# Mutating a nanobody against a WYL domain-containing protein

The target is a WYL domain-containing protein from Aneurinibacillus.

Target sequence: MMNLFTYLGRTVEIIYLNGNGELSQRKIRLLSVKDGRIRAYCFKRRATRYFSVKNVLAMRPVNEKQVS

Starting nanobody, numbered sequentially: QVQLVESGGGLVQTGGSLRLSCAASGRTDSIYYIGWFRQAPGKEREFVSSILWDDGRTFYANSVKGRFTISRDNAKNTVYLQMNSLKAEDTAVYYCAAILRNRPFRSKGNIIDYWGQGTQVTVSS

The two are predicted to dock like this:
């Protein structure tokens, strides 16, 4: 199991399973993790959103070197 | 390097049952998610059911809840979809889909790593 706390404040990509079983790949910045929920800034939505930890199927850090 | 092969489709009467199989081969130790999707003529492909490898959680579309059961064979990399009380609206091509845990993410497009070829299910009255 990946330790989500090591990614606090970092930008990651996730594969996320919603309650209907639909999958999405999302770019988010982790803000906090509490009670099985992730509060994160979602770059596509340009808004803070909540994600259930148990529904995050994969996570990887994003290399942001190219942007700047 | 994973191949998915569906089987078990066919013609069945309303109220009948079918069991679909999704056999995975190749580097299957990385499988994280197996899902079933279906596409009826003139409609978009839709989610049917899925199973997570790590904790065994299952998910169902509302239209199939209580009638379909997804399961896996722990000794083999095979996922089953037991379809009971079939209705005409269940007629579709059914596809198996897989996500691997450590594959590179895609920059755009599909997030599913592998799709099967599809198997036809036809429910007639």

All structures and outcomes here are computed, with each variant judged by a score of its predicted interface rather than by experiment.

## 1. N102Y

N102Y, in CDR3, leaves the score essentially unchanged. Asn102 has no consistent partner, whereas tyrosine hydrogen-bonds to the backbone of target Met1 and Met2 and rests against Met2. However, the pose shifts and binder Phe105 and Arg106 lose their contacts with target Gln25, perhaps cancelling the gain. The starting design remains the current lead.

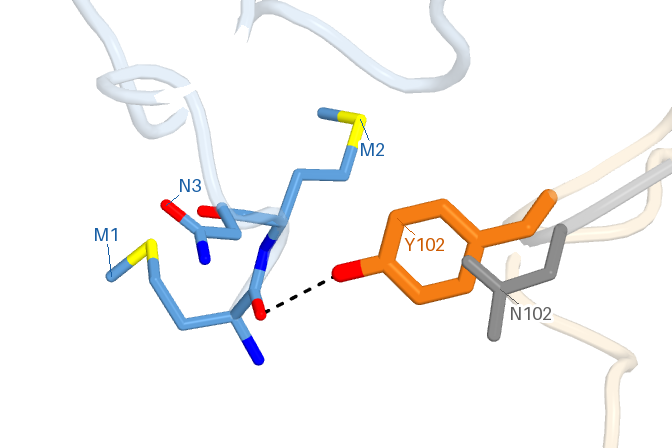
N102Y near target Met1, Met2 and Asn3 (blue), with the old side chain (gray) overlaid on the pose of the new one (orange). Each close-up shows one of several predicted models, with close polar atoms joined by dashes; the text follows the consensus of the predictions, so the two can differ.

## 2. L52I/N102Y

L52I/N102Y is superior by the score and becomes the current lead. In CDR2, Ile52 lies against target Leu17 and Leu57, as leucine did, while Tyr102 only grazes target Met2 and Met59. The pose shifts: binder Arg103 gains target Ile15, Phe47 leaves target Gly21, and Phe105 leaves target Glu13 and Ile14. Since N102Y alone is neutral, L52I appears to make the difference, at least alongside Tyr102. Its branched shape may fit the two leucines better.

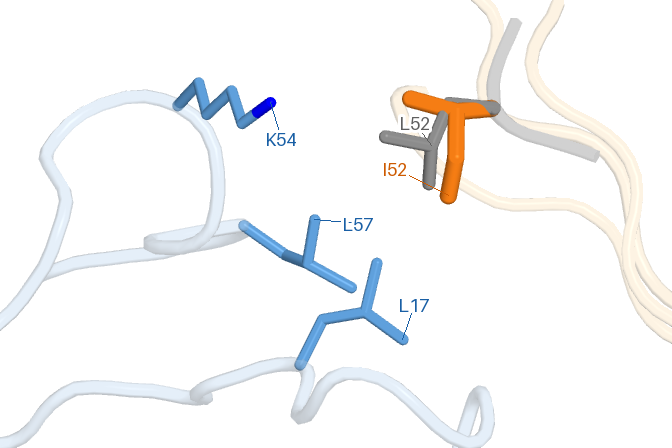
L52I beside target Leu17, Lys54 and Leu57.

## 3. R101K

R101K is predicted to destabilize the complex and is dropped. In CDR3, Arg101 touches target Met2 and forms a backbone-to-backbone hydrogen bond with Met59. The lysine variant cannot be placed reliably. Lysine keeps both the charge and the backbone groups, so the contacts offer no clear explanation.

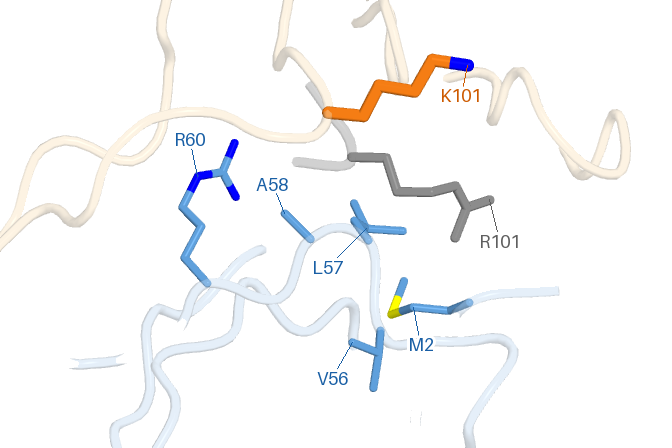
R101K with target Met2, Val56, Leu57, Ala58 and Arg60.

## 4. R57P

By the score, R57P is far inferior to the current lead. Arg57 in CDR2 hydrogen-bonds to target Asn55 and the backbone of Lys54, despite the nearby positive charge of that lysine. Proline cannot donate hydrogen bonds and also constrains the loop, either of which could explain why no dependable pose emerges.

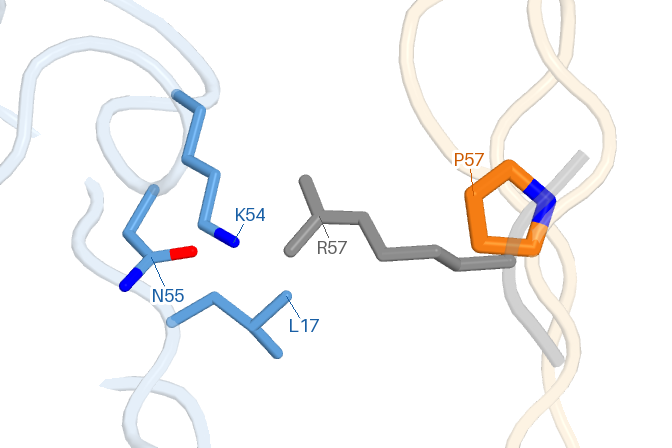
R57P overlaid on the earlier pose, near target Leu17, Lys54 and Asn55.

## 5. Y33I

Y33I is predicted to destabilize the complex severely and is discarded. Tyr33 in CDR1 contacts target Leu23 and Leu57, while the isoleucine variant has an uncertain placement. Isoleucine is hydrophobic too, so spanning these leucines may require the reach and flat face of a ring.

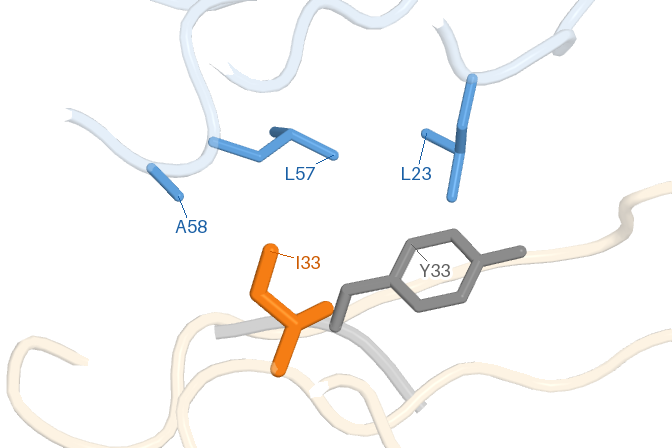
Y33I among target Leu23, Leu57 and Ala58.

## 6. I111R

The CDR3 mutation I111R is much inferior by the score. Ile111 sits against target Ile15, Leu23 and Ser24, a largely nonpolar patch. With arginine, the prediction finds no convincing arrangement, probably because a long, charged side chain is costly to bury there.

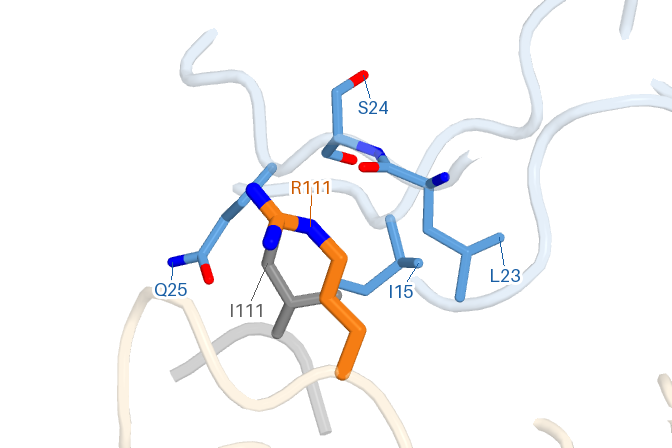
I111R facing target Ile15, Leu23, Ser24 and Gln25.

## 7. I52L/G109E

Combining I52L with G109E gives an inferior score, and neither is kept. In the current lead, Ile52 contacts target Leu17 and Leu57, and Gly109 in CDR3 brushes target Gln25. The variant's pose is unreliable. Restoring leucine undoes the apparent gain of variant 2, so glutamate need not be responsible.

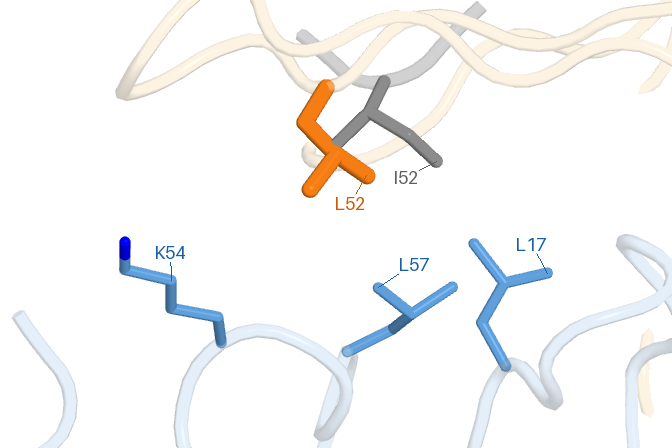
I52L with target Leu17, Lys54 and Leu57.

## 8. R103F/P104L

Predicted stability falls with R103F/P104L, leaving the current lead in place. Binder Arg103 lies on target Ile15 and Ala58, close to the like-charged Arg60, and the backbone of Pro104 hydrogen-bonds to that arginine. Phenylalanine would remove the repulsion, yet the variant has no trustworthy pose. Losing proline may loosen CDR3, but the two effects cannot be separated.

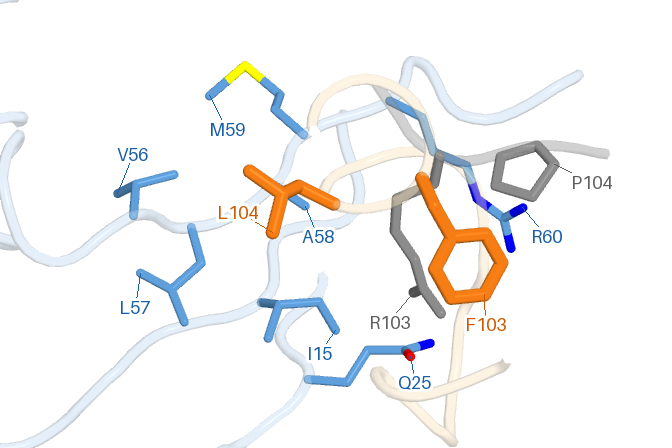
R103F/P104L overlaid on the earlier pose, near target Ile15, Gln25 and Val56 through Arg60.

## 9. Y33T/G109Y

Y33T/G109Y proves far inferior by the score and is set aside. It removes the ring that contacts target Leu23 and Leu57, and adds bulk where glycine skims target Gln25. The binding mode becomes uncertain. Variant 5 suggests that losing Tyr33 could suffice, although crowding at binder position 109 may contribute.

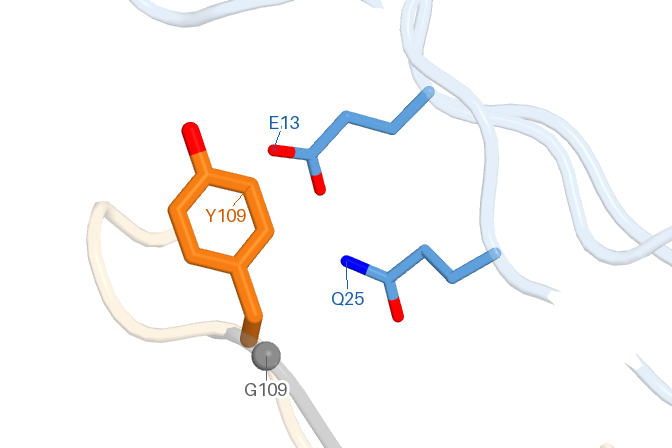
G109Y overlaid on the earlier pose, near target Glu13 and Gln25.

## 10. Y32K

Y32K, in CDR1, is predicted to stabilize the complex and becomes the current lead. Lysine touches target Leu57 just as tyrosine does, with no new salt bridge or hydrogen bond. The contacts do not explain the gain, though shedding a bulky ring may let the loop settle more comfortably.

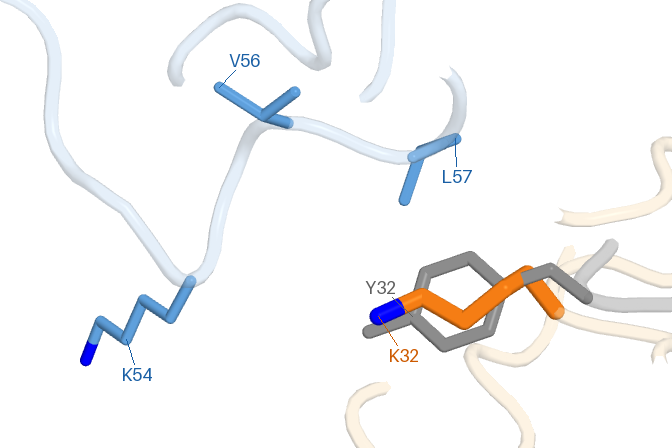
Y32K beside target Lys54, Val56 and Leu57.

## 11. P104L/I111V

With P104L/I111V, the score is far inferior, and both mutations are dropped. Pro104 has no persistent contact in the current lead, and leucine only just reaches target Arg60. Val111 retains target Ile15 and Leu23 but exchanges Ser24 for Gln25. The smaller valine may fill the patch less well, or proline may be needed to shape CDR3.

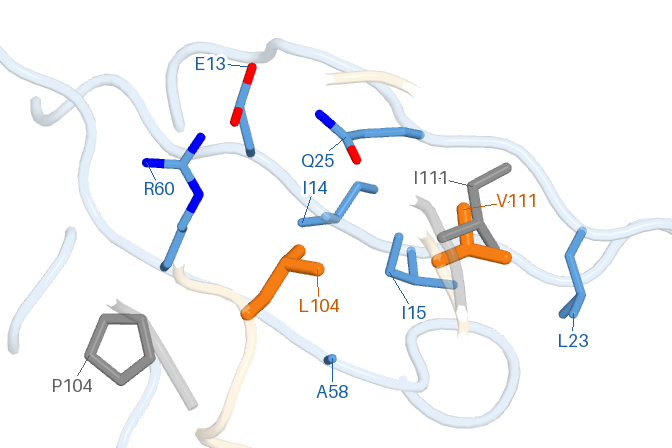
P104L/I111V with target residues including Ile15, Leu23, Gln25 and Arg60.

## 12. R101K

R101K, now on the lead containing Lys32, scores about level and is not adopted. Arginine and lysine both make only glancing contact with target Met1, Leu57, Ala58 and Met59. The contrast with variant 3 suggests that this mutation's effect depends on the rest of the binder.

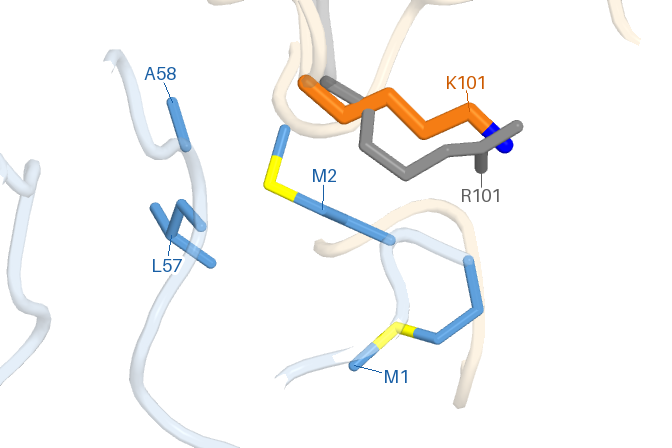
R101K near target Met1, Met2, Leu57 and Ala58.

## 13. K32A

K32A is superior by the score and takes over as the current lead. Alanine preserves the contact with target Leu57 using only a methyl group, so lysine's charge is evidently unnecessary. The progression from tyrosine to lysine to alanine suggests that less bulk suits this position.

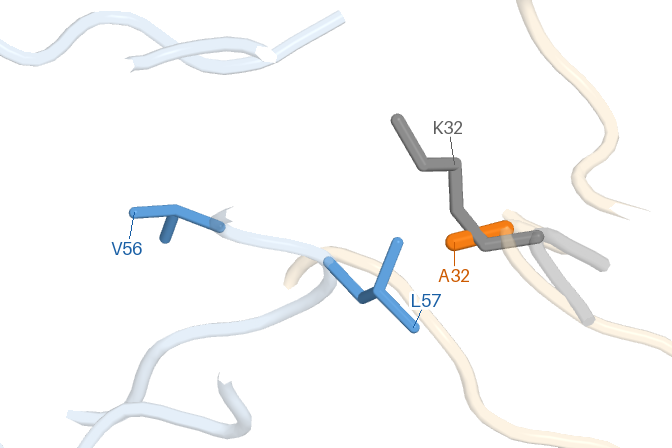
K32A next to target Val56 and Leu57.

## 14. S107L

S107L makes no appreciable difference to predicted stability, so serine stays. The backbone of Ser107 in CDR3 hydrogen-bonds to target Arg60, whereas leucine merely brushes target Gln25. That hydrogen bond therefore seems dispensable.

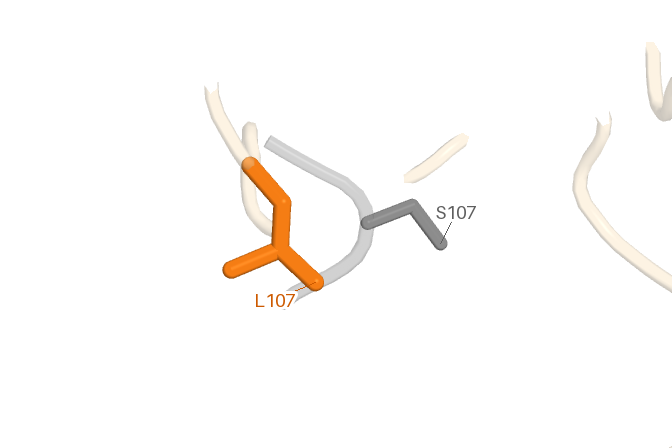
S107L with the old binder overlaid on the new pose and no target residue near enough to draw.

## 15. F59T/I111H

A large predicted destabilization follows F59T/I111H, and the current lead stands. Phe59 in CDR2 covers target Leu17, Asn20 and Gly21, but threonine keeps only a faint contact with Gly21. His111 retains target Leu23 and Ser24 and gains Gln25, but loses Ile15. Both mutations give up hydrophobic packing, so either could be responsible.

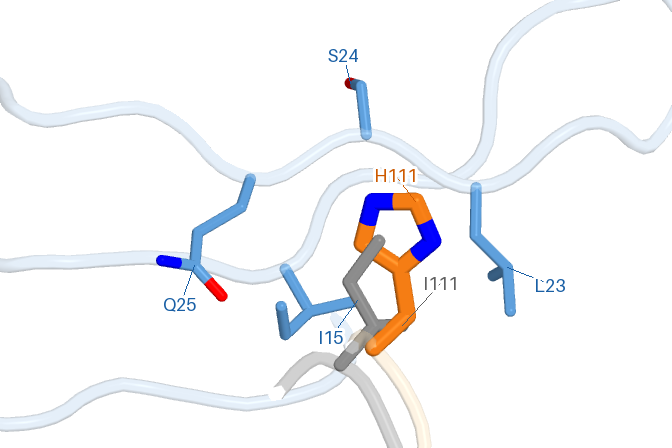
I111H against target Ile15, Leu23, Ser24 and Gln25.

## 16. R57Y

R57Y scores as far inferior and is not retained. Arginine rests on target Lys54 and hydrogen-bonds to its backbone and to Asn55, whereas tyrosine makes no lasting contact. Together with the proline result, this suggests that arginine's reach and hydrogen bonding outweigh any repulsion from Lys54.

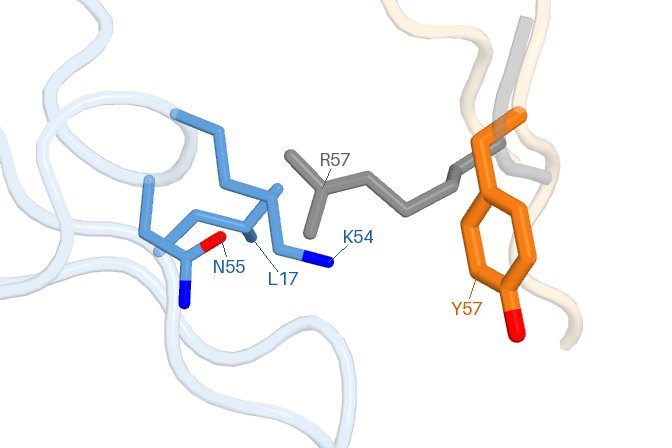
R57Y near target Leu17, Lys54 and Asn55.

## What the predictions favor

The best design is variant 13, carrying Y32A/L52I/N102Y. It is far superior to the start by the score, and its interface is predicted with confidence.

Final sequence: QVQLVESGGGLVQTGGSLRLSCAASGRTDSIAYIGWFRQAPGKEREFVSSIIWDDGRTFYANSVKGRFTISRDNAKNTVYLQMNSLKAEDTAVYYCAAILRYRPFRSKGNIIDYWGQGTQVTVSS

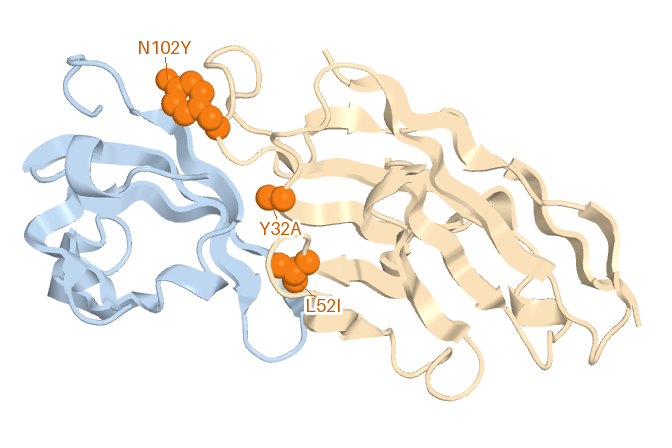
The final complex, with the target pale blue, the binder pale orange and the mutated side chains as orange spheres.

The predictions favor nonpolar coverage of the target's strand residues Ile15, Leu17, Leu23 and Leu57. The binder supplies this with aromatic Tyr33 and Phe59 and branched Ile52, Ile99 and Ile111, while a small alanine at position 32 is enough beside target Leu57. At the helical edge of the site, target Lys54 and Asn55 are best served by a long hydrogen-bond donor, binder Arg57.

CDR3 adds hydrogen bonds from Arg101 to target Met59, Arg103 to target Gln25 and Ser107 to target Arg60, although position 107 tolerates leucine. Tyr102 is carried along without evidence of a benefit of its own.

The clearest things to avoid are replacing binder Arg57, removing the ring at position 33, putting arginine at position 111 and returning bulk to position 32. Binder Phe59, Arg103, Pro104 and Gly109 are also worth keeping, with less certainty, because they are only ever mutated alongside another residue.